# Nanobody design against a GAF domain-containing protein from Burkholderiales

Target sequence: MNTQKLDQLRAILRESGIDEGLKFLNELTDHRYTAVYRLHDSVLKNLALYDKAGEVKPEYLAEVPLDVSFCQFVLRDGKFLTSDSARDERLDGHPYKGVMMAYHGVPVSDQRGQLVGTLCHFDLVERNLSDDNYQLLQQAGVVLRDFLATD

Starting nanobody (numbered sequentially along the chain): QVQLQESGGGLVMTGGSLRLSCAVSGRTSDIAILAWFRQAPGKEREFVSGMFWPVGKTYSADSVKDRFTISRDKTKNTVYLQMNSLKPEDTAVYYCAATPKMTPTLPLKPEDIAYWGQGTQVTVSS

Co-folded model of the target and the binder:
Amino acid sequence: MNTQKLDQLRAILRESGIDEGLKFLNELTDHRYTAVYRLHDSVLKNLALYDKAGEVKPEYLAEVPLDVSFCQFVLRDGKFLTSDSARDERLDGHPYKGVMMAYHGVPVSDQRGQLVGTLCHFDLVERNLSDDNYQLLQQAGVVLRDFLATD
Amino acid sequence: QVQLQESGGGLVMTGGSLRLSCAVSGRTSDIAILAWFRQAPGKEREFVSGMFWPVGKTYSADSVKDRFTISRDKTKNTVYLQMNSLKPEDTAVYYCAATPKMTPTLPLKPEDIAYWGQGTQVTVSS
Repeated sequence: MNTQKLDQLRAILRESGIDEGLKFLNELTDHRYTAVYRLHDSVLKNLALYDKAGEVKPEYLAEVPLDVSFCQFVLRDGKFLTSDSARDERLDGHPYKGVMMAYHGVPVSDQRGQLVGTLCHFDLVERNLSDDNYQLLQQAGVVLRDFLATD
Repeated sequence: QVQLQESGGGLVMTGGSLRLSCAVSGRTSDIAILAWFRQAPGKEREFVSGMFWPVGKTYSADSVKDRFTISRDKTKNTVYLQMNSLKPEDTAVYYCAATPKMTPTLPLKPEDIAYWGQGTQVTVSS
């Protein structure tokens, strides 16, 4: 199942680029957003974002300070998965608990295996991610290393 | 670019109530946080109450959290500050304020703000 979807993703990335790849991943979920962020000097810069609603990307999604992002936990722990941040006790005291409601994120590495960013599904409302789709996201994070522009 | 226009200030007796309004226009989808600040004579601007714009979650300074409520009319781009049980120390110019950025530290500081309204005077008399 995921092997077929990964092969589809590789073909899309090769033929149509990262934006279409993120759309493919996003359409397998109910999450509004699927995005890739790269870490630069304690700021996460958006490399690509698919918005199911098709709106213009606001500044707060284009550059996110590491300290306010849930991506910080992905980079620290190798993943961060929350379907309802308002009820997630790991976020007690975090100023953005209950603001970014759903976040399912995995790391992205460069060709040398160095952690350089995150791939995530997220939403401003509660969303669940199945185990199969989490595994696909994780595997997609590995695939993406071959399609990210070097700086 | 975001434009903010406050209204609803005035003179009120101690224990009274006022409702401030802020009309929000321009590129409002870029707002991360909309907030009320106030400035008493001889003091720096201080955070009063704020709203995470995309989701509507609110937070207020400890000094006012039991008395002031920030809210939004979902059908208009208008934000309100309901001020109850007013005290003489609430006397200040009240500013509507907005930032397109999430900050790691709350409450917001004046330096975090990208857009300011012109302010509306609130005077609480004994």

All structures and binding effects described here are computed, and none is measured.

## Step 1

Q: What does P100I, in the nanobody's CDR3, do?

A: It gives a predicted gain. Like proline, isoleucine packs against target E59. Nanobody M102 picks up target V64, while nanobody P104 loses its packing on target V68. Removing proline's ring may let the loop settle more comfortably. This design becomes the parent, the running best on which later steps build.

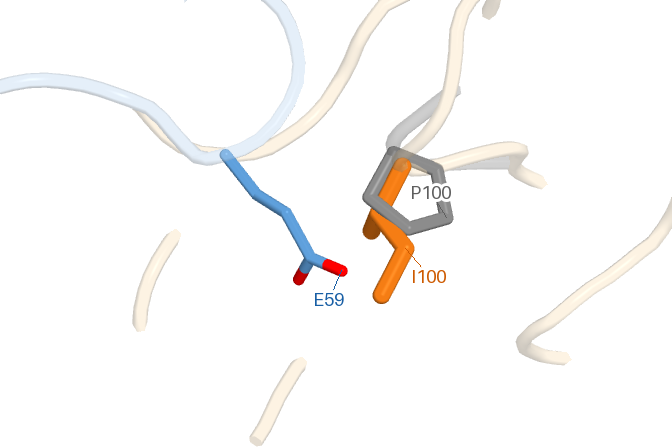
P100I beside target E59, with the old side chain gray, the new one orange and target residues blue. Each close-up shows one of several predicted models, with close polar atoms joined by dashes; a bond that most other predictions lack is treated as absent in the text.

## Step 2

Q: How does T105S in CDR3 compare with the parent?

A: Predicted binding is about the same. Threonine has no stable target contact, and serine only grazes target V68, so the missing methyl group probably matters little. The parent stays.

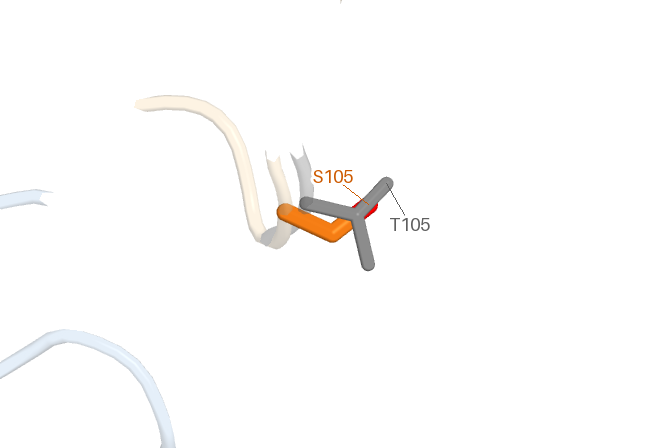
T105S, with no target residue near enough to draw.

## Step 3

Q: What happens with F52L/L106P, in CDR2 and CDR3?

A: The pair brings a large predicted loss and is dropped. In the parent, F52 rests on target Y96 and V99, and L106 on target P95. The variant has no reliable modelled placement. Losing an aromatic ring or constraining CDR3 could each do harm, and this step cannot separate them.

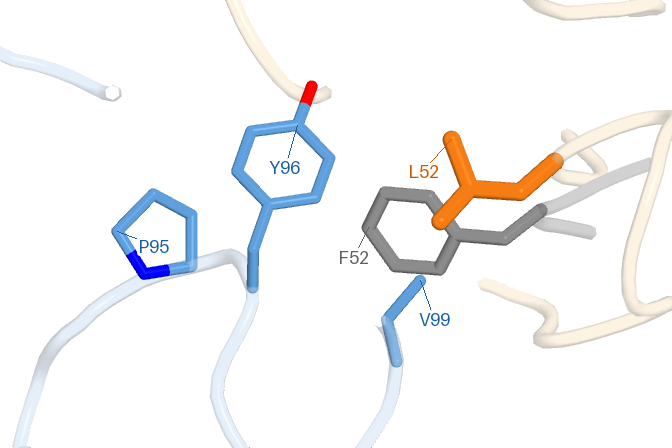
F52L with target P95, Y96 and V99.

## Step 4

Q: What about F52I alone?

A: A predicted loss follows, so F52 stays. Isoleucine still meets target Y96 and V99, but a branched chain probably covers them less well than a flat ring. Elsewhere, nanobody K101 gains a salt bridge to target E63, while M102 loses target V64.

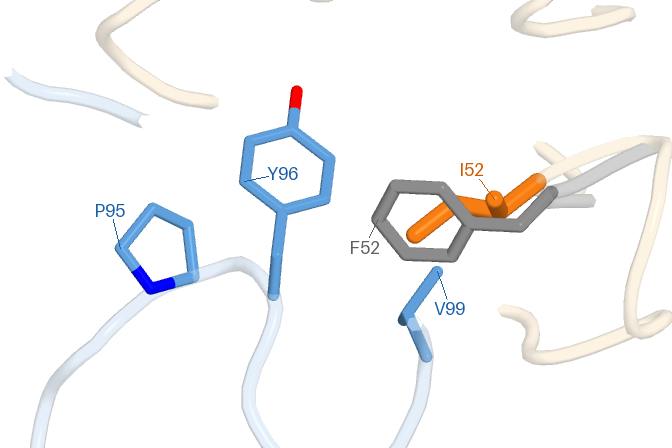
F52I with target P95, Y96 and V99.

## Step 5

Q: How does K101Y in CDR3 fare?

A: It is a predicted loss and is not kept. Lysine only brushes target E59, whereas tyrosine packs against it and forms a hydrogen bond. Nanobody P104 regains target V68, but M102 loses target V64. That shift, or the removal of a positive charge near acidic target residues, may outweigh the new bond.

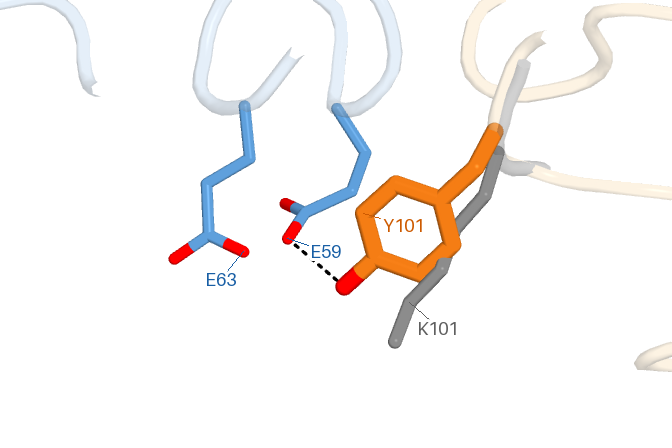
K101Y with target E59 and E63.

## Step 6

Q: What is the effect of T103N in CDR3?

A: The result is a predicted loss, and threonine remains. Both versions make a backbone hydrogen bond to target Y96, so the contacts do not explain the difference. Threonine's branched side chain may support the loop's shape better.

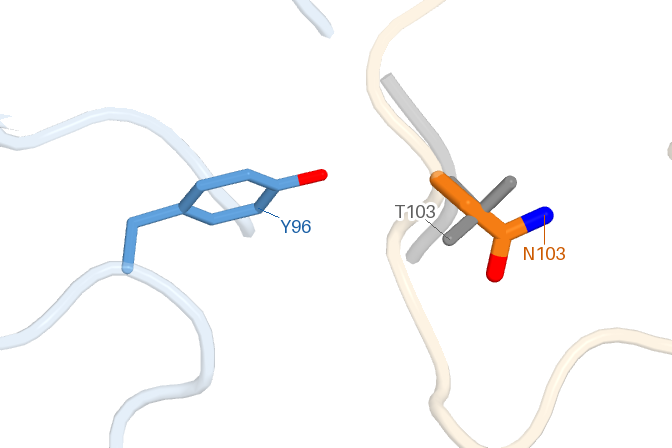
T103N beside target Y96.

## Step 7

Q: And P104A, one position along?

A: Predicted binding is essentially unchanged. Proline lightly touches target D67 and V68, and alanine does likewise while also grazing target P95. The ring seems dispensable in this parent, which is retained.

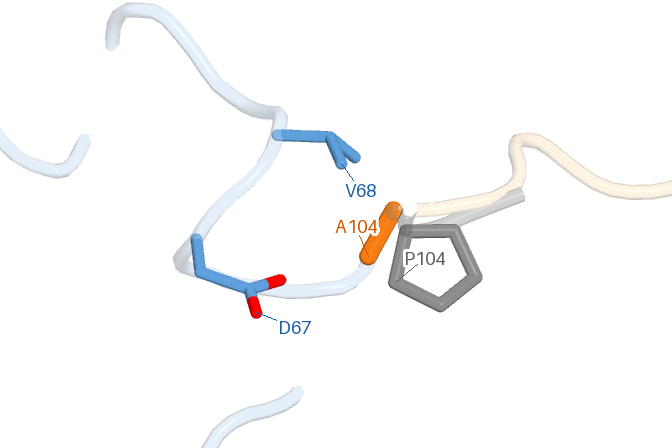
P104A with target D67 and V68.

## Step 8

Q: What does I33R in CDR1 do?

A: It produces a large predicted gain. Isoleucine makes no lasting target contact, but arginine reaches target Y96 and forms a hydrogen bond. Its long chain and polar tip plausibly suit a tyrosine already engaged by nanobody F52, M102 and T103. Nanobody P104 also packs on target V68 again. I33R joins P100I in the new parent.

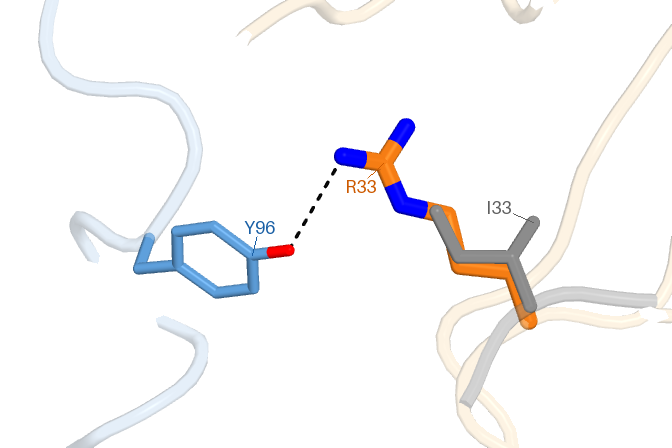
I33R beside target Y96.

## Step 9

Q: What follows from K57E in the nanobody's CDR2?

A: The predicted loss is large, and the substitution is discarded. Lysine hydrogen-bonds to the backbone of target K97, while the glutamate variant cannot be placed with confidence. Lysine's amino group can donate to a backbone carbonyl and a carboxylate cannot, which likely contributes.

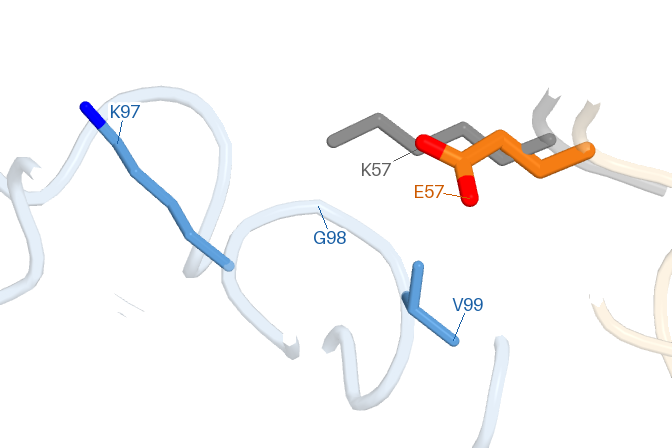
Nanobody K57E with target K97, G98 and V99.

## Step 10

Q: How does I31D/K57S, in CDR1 and CDR2, compare?

A: This pair gives a large predicted loss, with no dependable modelled complex. In the parent, I31 only skims target Y60, while K57 bonds to the backbone of target K97. Serine may be too short to replace lysine, consistent with step 9, although the new aspartate could also contribute. Neither is kept.

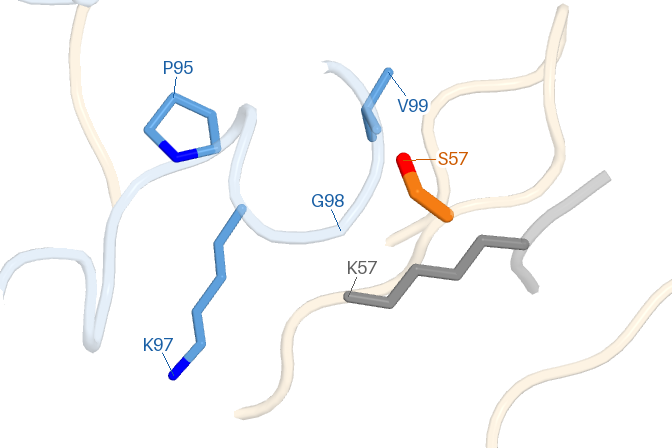
Nanobody K57S with target P95, K97, G98 and V99.

## Step 11

Q: What comes of D30N/F52I, in CDR1 and CDR2?

A: A predicted loss leaves the parent in place. Asparagine preserves aspartate's hydrogen bond to the backbone of target E59. Isoleucine keeps target V99 but gives up phenylalanine's contact with target Y96. F52I alone is unfavorable in step 4, making it the likelier cause, though D30N is not tested separately.

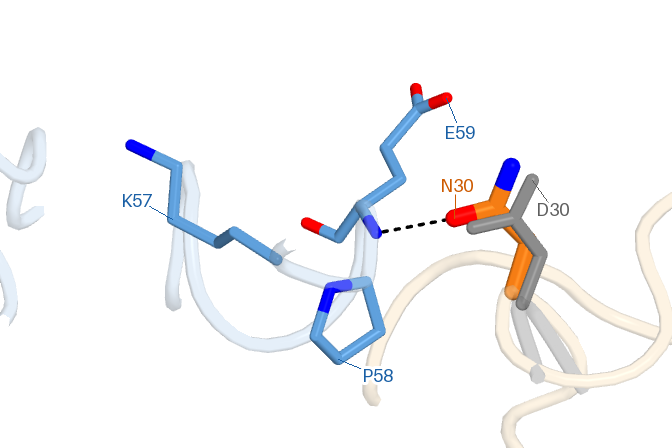
D30N with target K57, P58 and E59.

## Step 12

Q: What happens with F52L/P54R, both in CDR2?

A: Together they cause a large predicted loss and are set aside. The parent's F52 lies against target Y96 and V99, and its P54 against target Y60. The variant's position on the target is uncertain, so no new contacts can be read. Either the lost ring or a long, charged residue in place of proline could disturb this hydrophobic packing.

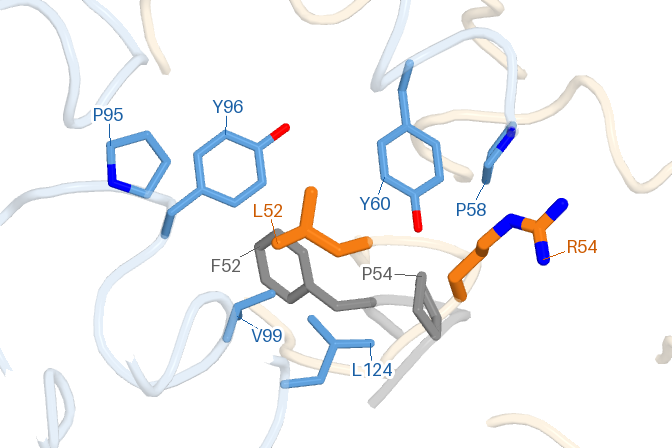
F52L/P54R with target P58, Y60, P95, Y96, V99 and L124.

## Step 13

Q: How does F52Y/M102F, in CDR2 and CDR3, perform?

A: It yields a predicted loss. Tyrosine keeps target Y96 and V99 and adds a hydrogen bond to the backbone of target P95. Phenylalanine keeps methionine's contacts with target Y60, V64 and Y96, adding target L61 and M100. Nanobody D30 also packs on target E59, and K101 forms a salt bridge with target E63.

These richer contacts do not explain the outcome. Crowding or the cost of burying a hydroxyl is possible, but neither substitution is isolated. The parent stands.

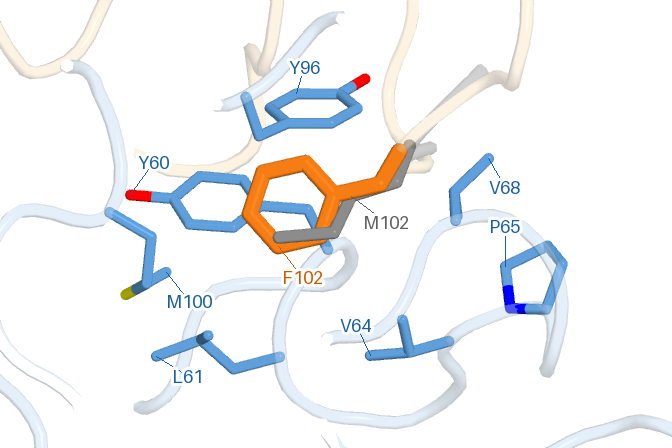
M102F with target Y60, L61, V64, P65, V68, Y96 and M100.

## Step 14

Q: What does M102I do by itself?

A: There is no clear predicted change, so methionine stays. Isoleucine covers the same target Y60, V64 and Y96 and adds target P65, while nanobody P104 loses target V68. This hydrophobic patch appears to accept either aliphatic side chain.

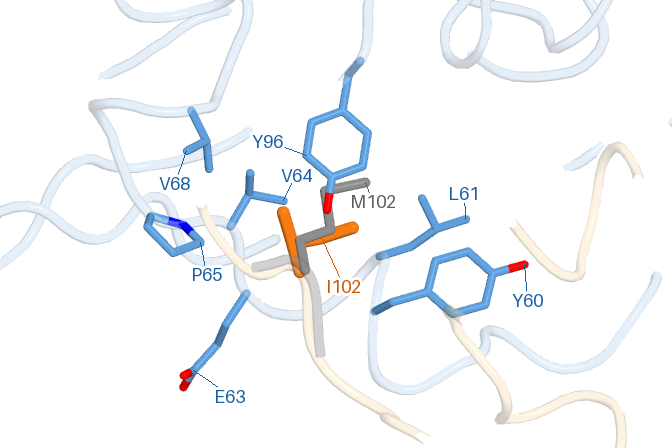
M102I with target Y60, L61, E63, V64, P65, V68 and Y96.

## Step 15

Q: What is the effect of M102R/T103S in CDR3?

A: A large predicted loss results, and neither is carried forward. The parent packs M102 among target Y60, V64 and Y96, with T103 making a backbone hydrogen bond to Y96. The variant finds no convincing placement. A charge in that hydrophobic patch is a plausible cause, but step 6 suggests position 103 is sensitive too.

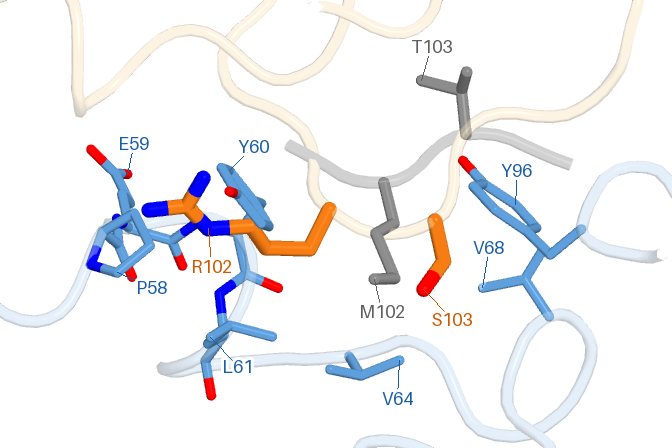
M102R/T103S laid onto the parent's pose, with target P58, E59, Y60, L61, V64, V68 and Y96.

## Step 16

Q: How does P104D in CDR3 fare?

A: It registers a predicted loss, so proline remains. Proline packs against target V68, whereas aspartate merely grazes V68 and target P95. Nanobody D30 gains packing on target E59. Since alanine is tolerated in step 7, the likely problem is a charge beside nonpolar residues.

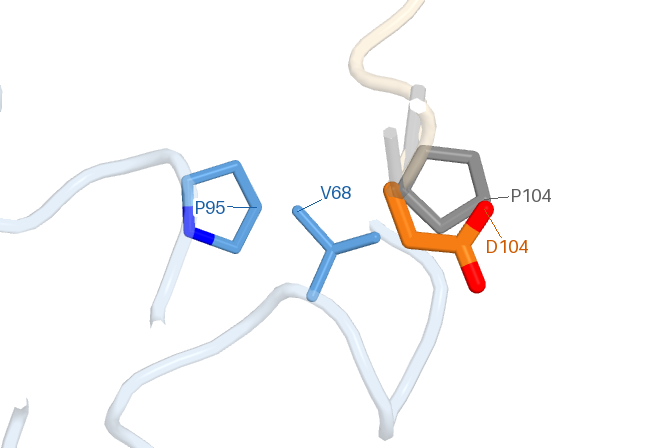
P104D with target V68 and P95.

## Step 17

Q: What about P54L in CDR2?

A: The outcome is a large predicted loss, and the parent is kept. Proline sits against target Y60, while leucine contacts target L124 instead. Hydrophobicity alone seems insufficient here. Proline's compact ring may both fit Y60 and hold CDR2 in shape, which would also be consistent with step 12.

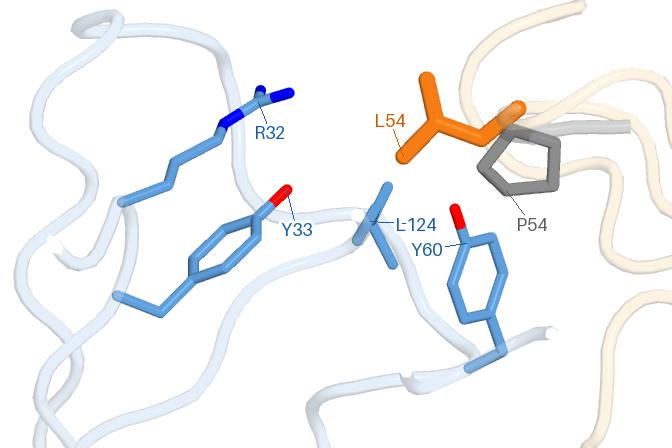
P54L with target R32, Y33, Y60 and L124.

## Step 18

Q: What does A32M/T105S, in CDR1 and CDR3, do?

A: The pair delivers a predicted gain, and both are kept. Alanine packs on target Y60, while the longer, flexible methionine reaches both Y60 and target Y96. Position 105 has no persistent contact before or after. Nanobody D30 adds packing on target E59, and M102 on target M100. T105S alone is neutral in step 2, so A32M probably supplies the gain, although that comparison uses an earlier parent.

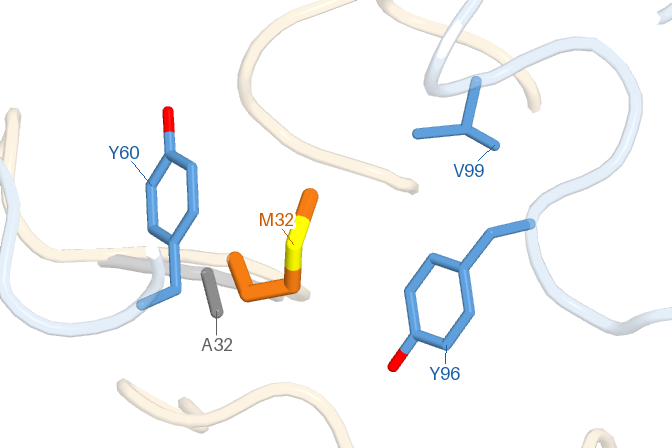
A32M with target Y60, Y96 and V99.

## The final design

The best design carries A32M/I33R/P100I/T105S. It shows a large predicted gain over the start, and its interface is modelled with confidence.

Final sequence: QVQLQESGGGLVMTGGSLRLSCAVSGRTSDIMRLAWFRQAPGKEREFVSGMFWPVGKTYSADSVKDRFTISRDKTKNTVYLQMNSLKPEDTAVYYCAATIKMTPSLPLKPEDIAYWGQGTQVTVSS

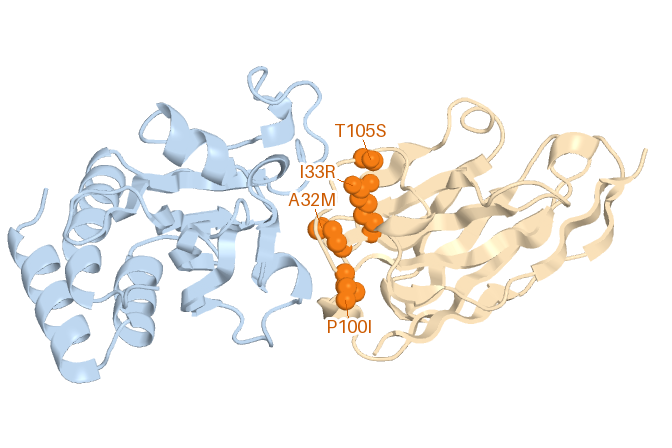
The final complex, with the target pale blue, the nanobody pale orange and side chains that differ from the start as orange spheres.

## What this target wants from a binder

The predictions favor surrounding target Y96 with both nonpolar packing and hydrogen bonds. Nanobody M32, F52 and M102 provide the packing, R33 a hydrogen bond, and T103 a backbone hydrogen bond. Phenylalanine, which also covers target V99, is the preferred residue tried at 52. Position 102 accepts methionine or isoleucine against target V64.

Around target E59 and Y60, the favored nanobody residues are a compact proline at 54, methionine at 32 and isoleucine at 100. I100 packs on E59 and shares a backbone-to-backbone hydrogen bond with Y60, while D30 bonds to the backbone of E59. Nanobody K57 appears valuable as a long hydrogen-bond donor to the backbone of target K97.

At the edges, nanobody V55 meets target V99 and L124, L106 meets target P95, and P104 meets target V68. Position 104 tolerates alanine, and 105 takes threonine or serine.

The predictions argue against glutamate at nanobody position 57, aspartate at 104, leucine at 54, isoleucine at 52, tyrosine at 101 and asparagine at 103. Arginine at 54 or 102 is suspect, though each is tried only in a pair. Extra contacts alone do not guarantee a predicted gain: the favored additions reach target Y96 while leaving the surrounding interface largely intact.